Side-chain replacements in a minibinder against bacterial shikimate kinase

This site on bacterial shikimate kinase posed a problem of mixed chemistry. Its helices and connecting loop placed hydrophobic side chains, which favor burial, among glutamates, which need water or polar partners. The effects on binding described here were estimated from modeled structures and have not been tested experimentally.

Target sequence: MSIILIGFMGAGKSTVAKLLTENFTDLDQLIEEEIEMTIAEFFELFGEADFRKIENEVFELALQKNIIIATGGGIIENPKNLEALDREAGVVFLTADFETLWERISMDLQNVRPLAQDKKAAQLLFEKRKNDYAKVADLTIDVTDKSPEQIVEEIREKWGIN

Starting binder, 79 residues: QRRPRPRRARRLLFYIFRFMEKEIEGISDARIRRELRSALRAGDVEAVLEILKEHDSKSRRLKLAARVYRRRLRRRRRR

Backbone model:
């Protein structure tokens, strides 16, 4: 069974995935290896629609491996990905209020996503996506005031994982 | 054998090249446009970047595409 971490940028998906297992898949990293450029570069040159197509292709392949996957914040934008998530039994939604997430986003200059150019745009995007994350989640964890270790423990308790 | 992705890699490289061609044709200065077109057709992406560096170019996307294209060429030379 795959464990798939979803949530808005800044939610700590990769940090939690790394604590769950040494060999997790960072989906954005896997995509960047496939396209041989950054996601930001791809967006600038080719646009979102082409990115979502490649994202779905890479995601579907990753799901075949029964592994832990940390996804990008936009994974739910493509209906094909929503369908794939809905078929899975291990979808974990890491959530927090927008202000908490924005503080984390604005401090991480190396992971600036093309669709989160400023705070107002980021907040509109957060509100747009919020319900889609919740819809496909098998476990929802509010990460506000929780350590990554506490979040990992909740995940392990849900499915009885060491 | 585990990495059969030449079709996608070749397709992306082709799209980057076409993107640069399109951006060059949008440059209003005819001399700069001709120099860039000639450099690109010769496969001389270093010359493309040098021409863009010399001019107060508003073609940020063209510079980006050229850097991405150069990076992919350098990666293949290493192999």
């Amino acid at each position: 069974m795959s464990i798939i971490l979803i949530g808005f940028m800044g939610a700590g998906k990769s940090t939690v995935a790394k604590l769950l297992t040494e060999n997790f898949t960072d989906l954005d990293q896997l995509i960047e290896e496939e396209i041989e450029m950054t996601i930001a570069e791809f967006f600038e040159l080719f646009g979102e629609a082409d990115f979502r197509k490649i994202e779905n292709e890479v995601f579907e392949l990753a799901l075949q491996k029964n592994i832990i996957i940390a996804t990008g914040g936009g994974i739910i934008e493509n209906p094909k990905n929503l369908e794939a998530l809905d078929r899975e039994a291990g979808v974990v939604f890491l959530t927090a209020d927008f202000e908490t997430l924005w503080e984390r986003i604005s401090m991480d200059l190396q992971n600036v996503r093309p669709l989160a150019q400023d705070k107002k745009a980021a907040q509109l995007l957060f509100e747009k996506r919020k319900n889609d994350y919740a819809k496909v989640a098998d476990l929802t964890i509010d990460v506000t005031d929780k350590s990554p270790e506490q979040i990992v423990e909740e995940i392990r308790e849900k499915w009885g994982i060491n | 054998q585990r990495r059969p992705r030449p079709r996608r890699a070749r397709r992306l490289l082709f799209y980057i090249f076409r993107f640069m061609e399109k951006e060059i044709e949008g440059i209003s200065d005819a001399r700069i446009r001709r120099e860039l077109r000639s450099a690109l057709r010769a496969g001389d992406v270093e010359a493309v970047l040098e021409i863009l560096k010399e001019h107060d170019s508003k073609s940020r996307r063209l510079k980006l595409a050229a850097r991405v294209y150069r990076r992919r060429l350098r990666r293949r030379r290493r192999r």

The binder met the site with helices 1 and 4. Each step altered the current lead, initially this starting design, and was compared with it.

Step 1 was R5N+L12V+L64E+R72M. Binder Arg5 had grazed target Glu34, Leu12 had packed on target Ile35 and Phe46, Leu64 on target Glu41, Glu44 and Leu45, and Arg72 had bonded to target Glu36 and the Ile35 backbone. The variant was predicted to bind far worse and had no reliable pose. A smaller side chain at 12 and an acid facing glutamates at 64 were plausible causes.

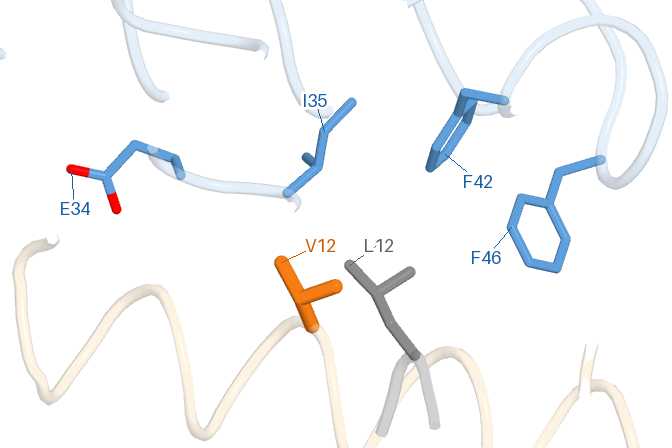
L12V near target Ile35 and Phe46, with the old side chain gray, the new one orange and target residues blue. Each close-up shows one of several predicted models, with close polar atoms joined by dashes; only those that persist from model to model count as bonds in the text.

Step 2 combined R5Y+F19M+A65W+V68K. Besides Arg5, it changed binder Phe19, which rested on target Leu45, Ala65, which brushed it, and Val68, which lay against target Met37 and Glu41. The set was predicted to diminish binding sharply, leaving the placement uncertain. Tryptophan may have been too bulky, or lysine too polar beside methionine.

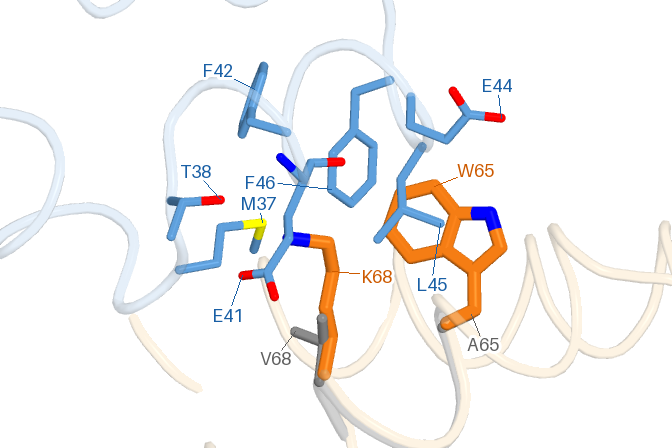
V68K and A65W near target Met37, Glu41 and Leu45, overlaid on the earlier pose.

In step 3, R61M+V68Q replaced Val68 along with binder Arg61, which held target Glu44 by a salt bridge and a backbone hydrogen bond. Predicted binding was far worse, with no dependable model of the complex. Glutamine, like lysine, may have been a poor substitute for a compact hydrophobe at 68.

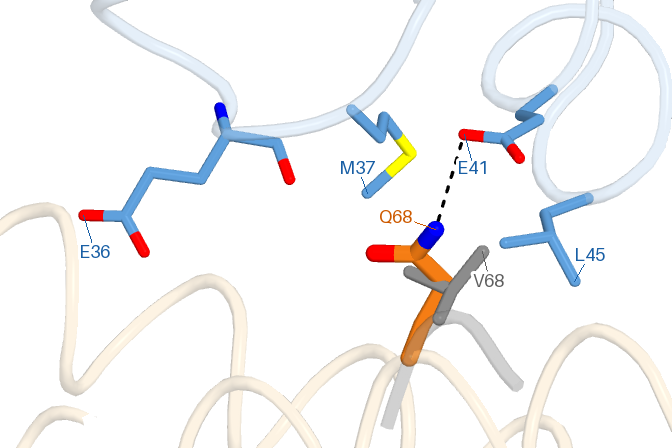
V68Q beside target Met37 and Glu41.

Step 4, R8F+I16V+L64A+R72L, revisited binder Leu64 and Arg72. It also replaced Arg8, which paired with target Glu34 and Glu57 and packed on Ile54, and Ile16, which touched target Phe46. This design was predicted to bind worse. Without a trustworthy pose, the loss could not be assigned to any one replacement.

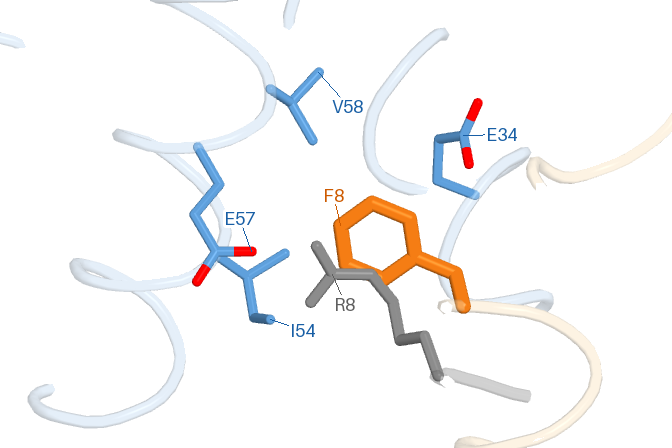
R8F among target Glu34, Ile54 and Glu57.

Step 5 introduced S57F+R75L. Binder Ser57 had no steady contact, while Arg75 formed a salt bridge with target Glu36. The pair was predicted to boost binding and became the current lead. Phe57 stayed off the target and Leu75 only grazed Glu36, while binder Arg61 traded its salt bridge for a hydrogen bond to the target Leu45 backbone. These contacts did not readily explain the gain.

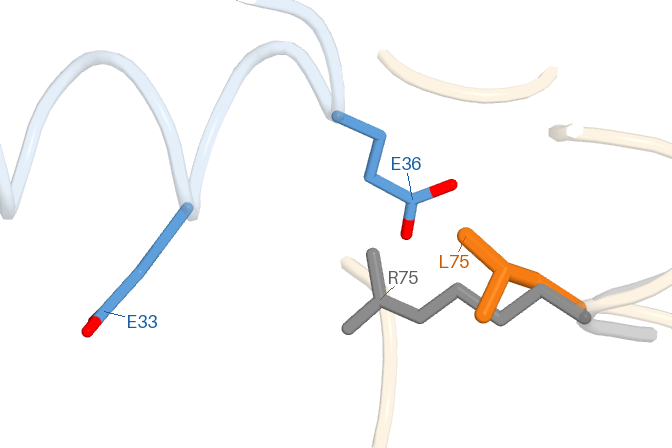
R75L near target Glu33 and Glu36.

Step 6 was R2M+L12F+L64F+A65T. Binder Arg2 lay free of the target, Leu12 now nestled against target Ile35, Phe42 and Phe46, and Leu64 and Ala65 bordered target Leu45. The combination was predicted to diminish binding greatly, and no convincing pose emerged. The larger side chains may have crowded closely fitted positions.

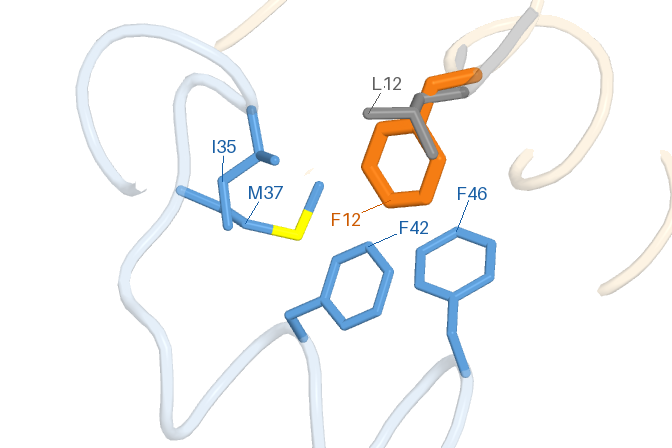
L12F among target Ile35, Phe42 and Phe46, overlaid on the earlier pose.

Step 7, R2M+L12I, changed only the free Arg2 and the well-packed Leu12 of the binder. It was predicted to bind worse. Met2 skimmed target Leu30 and Lys65, and Ile12 kept target Ile35 but lost both phenylalanines. Isoleucine branches closer to the backbone than leucine, so shape probably mattered here as well as hydrophobicity.

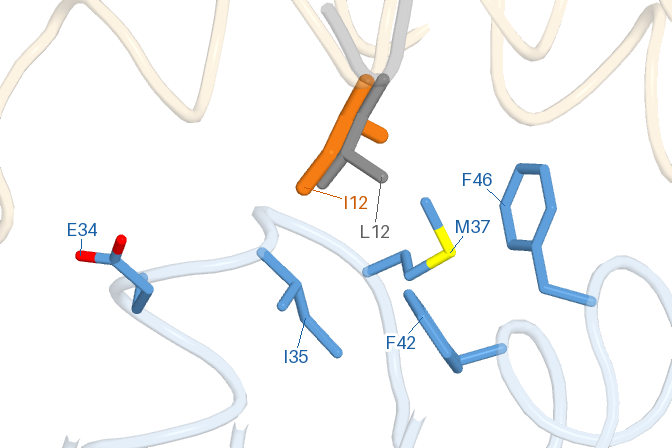
L12I beside target Ile35, Phe42 and Phe46.

In step 8, F19T+L75V shortened binder Phe19, on target Leu45, and Leu75, at the edge of target Glu36. Predicted binding was essentially unchanged, and the current lead stayed. Neither new residue held a contact, but binder Arg61 shifted its packing from target Glu44 to Leu45, perhaps compensating.

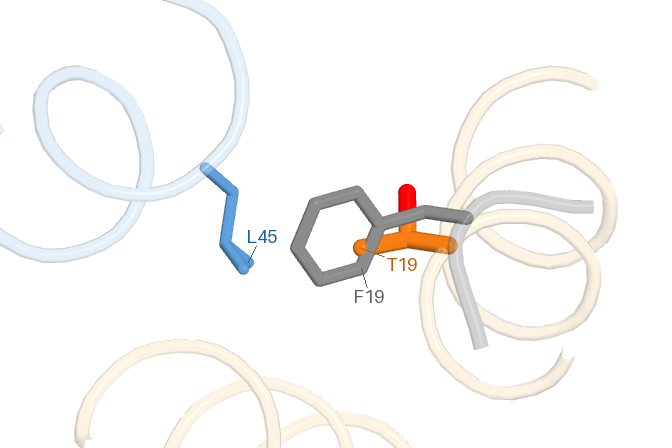
F19T next to target Leu45.

Step 9 made L13R+R72Q. Binder Leu13 had no lasting contact, and Arg72 was paired with target Glu36. The result was predicted to bind better and took over as the current lead. Gln72 packed on Glu36 and hydrogen-bonded to its backbone, Arg13 just reached the same glutamate, and binder Ile16 picked up target Leu45. The acidic loop may have welcomed both polar groups, though their contributions were not separated.

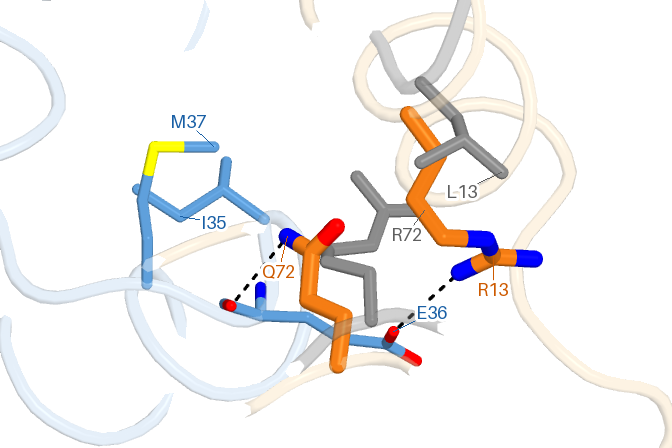
R72Q and L13R around target Glu36.

Step 10 tried A9N+L12E. Binder Ala9 sat against target Glu36, and Leu12 against target Ile35, Met37, Phe42 and Phe46. The replacements were predicted to diminish binding. Neither new side chain kept a steady contact, and binder Arg8 lost its hold on target Glu34 and Ile54. The cost of burying a carboxylate among hydrophobic residues was a likely reason.

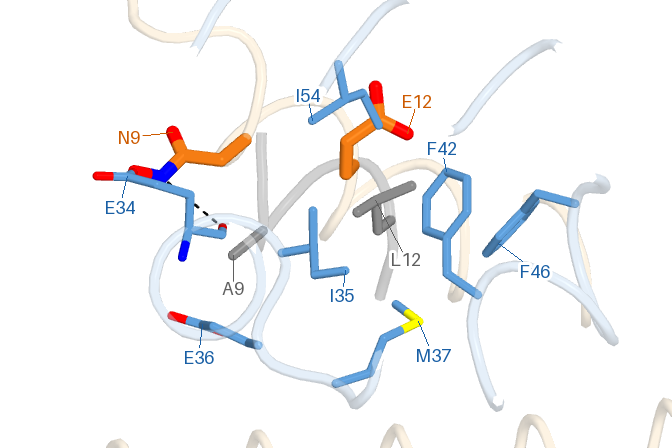
L12E and A9N near target Ile35, Glu36, Phe42 and Phe46.

Step 11, R5E+L12E+V68D+R71Q, altered the binder's now unengaged Arg5, its packed Leu12 and Val68, and Arg71, the salt-bridge partner of target Glu41. The variant was predicted to bind far worse and could not be placed with confidence. Added negative charge facing an acidic surface probably compounded the loss of hydrophobic packing.

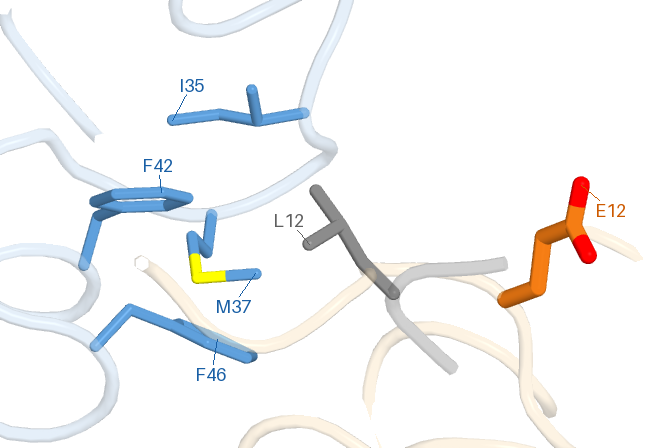
L12E among target Ile35, Met37, Phe42 and Phe46, overlaid on the earlier pose.

Step 12 was R8L+E35L. Binder Arg8 bridged target Glu34 and Glu57, whereas binder Glu35, in helix 2, lay outside the interface. The pair was predicted to leave binding about the same and was not kept. Leu35 made no contact, but Leu8 packed on target Glu34, Ile35 and Ile54, and binder Arg11 took up the bridge to Glu57. Charge at 8 thus seemed replaceable.

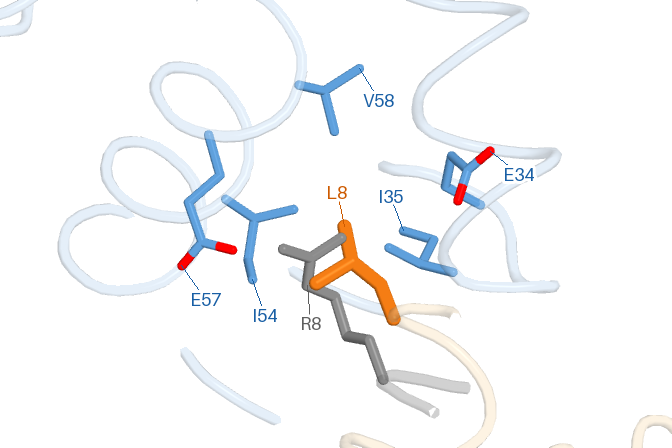
R8L among target Glu34, Ile35 and Ile54.

In step 13, P6R+R61M replaced binder Pro6, a loop residue clear of the target, and Arg61, which hydrogen-bonded to the backbone of target Glu44 and Leu45. Predicted binding held level, so the current lead stood. Arg6 found no partner, while Met61 packed on Leu45, possibly offsetting the lost bonds. This tolerance pointed toward V68Q as the problem in step 3, although the background differed.

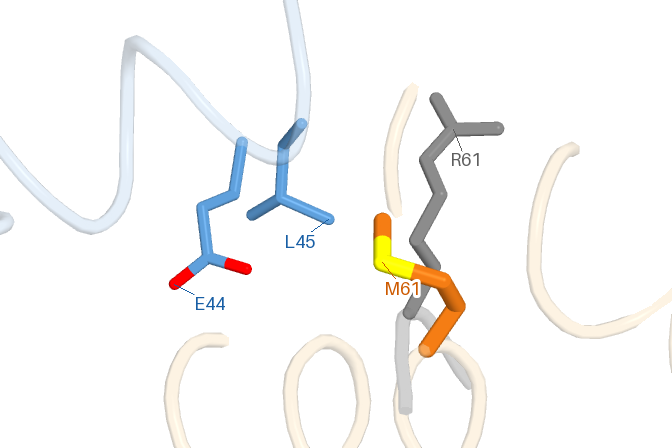
R61M beside target Glu44 and Leu45.

Step 14, A9Y+R71Y, put tyrosines in place of binder Ala9, against target Glu36, and Arg71, paired with target Glu41. It was predicted to diminish binding severely, and the pose became unreliable. Crowding at 9 or the missing salt bridge could have been responsible.

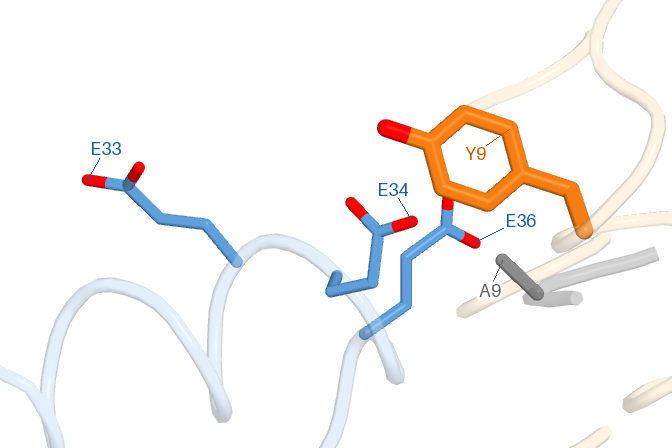
A9Y near target Glu33, Glu34 and Glu36.

Step 15 combined R8F+Y15M+I16V+E35L. Binder Arg8 bridged target Glu34 and Glu57, Tyr15 lay on target Phe46, Ile16 touched target Leu45 and Phe46, and binder Glu35 had no contact. The set was predicted to boost binding and became the current lead. Phe8 spread across target Glu34, Glu57, Val58 and Leu61, with binder Arg11 pairing with Glu57. Met15 reached both target phenylalanines, Val16 kept Phe46, and Leu35 remained outside. Broader hydrophobic coverage probably helped, though no replacement was isolated. Because R8F and I16V had also appeared in step 4, that loss more likely reflected L64A, R72L or the different background.

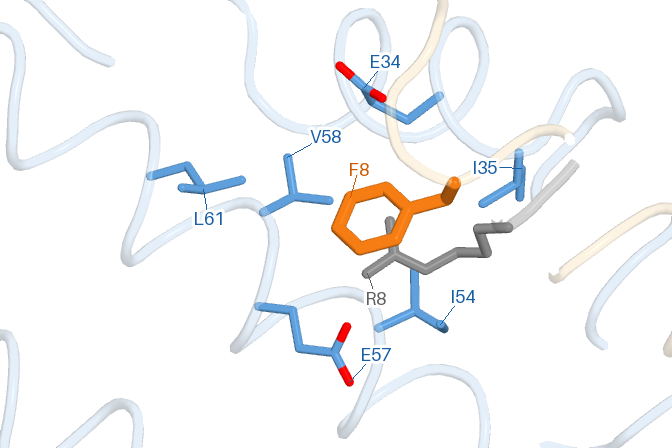
R8F among target Glu34, Glu57, Val58 and Leu61.

This design was the best overall, carrying the replacements from steps 5, 9 and 15. It had a confidently modeled interface and was predicted to bind far better than the start.

Final binder: QRRPRPRFARRLRFMVFRFMEKEIEGISDARIRRLLRSALRAGDVEAVLEILKEHDFKSRRLKLAARVYRRQLRLRRRR

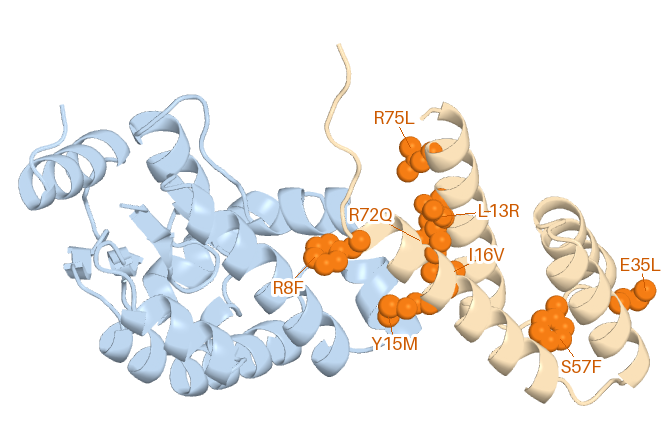
The final complex, with the target pale blue, the binder pale orange and side chains that differ from the start as orange spheres.

The predictions favored a closely fitted hydrophobic center with a polar, largely positive rim. On binder helix 1, that meant leucine at 12 against target Ile35 and Phe42, and nonpolar side chains at 15 and 16 over target Phe46. Phenylalanine at 8, reaching target Val58 and Leu61, suited that combination. On helix 4, the favored designs kept Leu64 and a small Ala65 by target Leu45, and Val68 by target Met37. Around them, binder Arg11, Arg13 and Arg71 paired with target Glu57, Glu36 and Glu41, respectively, while positions 19, 61 and 75 were more forgiving.

The models argued most consistently against replacing binder Leu12. On evidence from combined replacements only, they also disfavored changing Leu64, polar or charged groups at 68, larger residues at 9 or 65, and removing Arg71.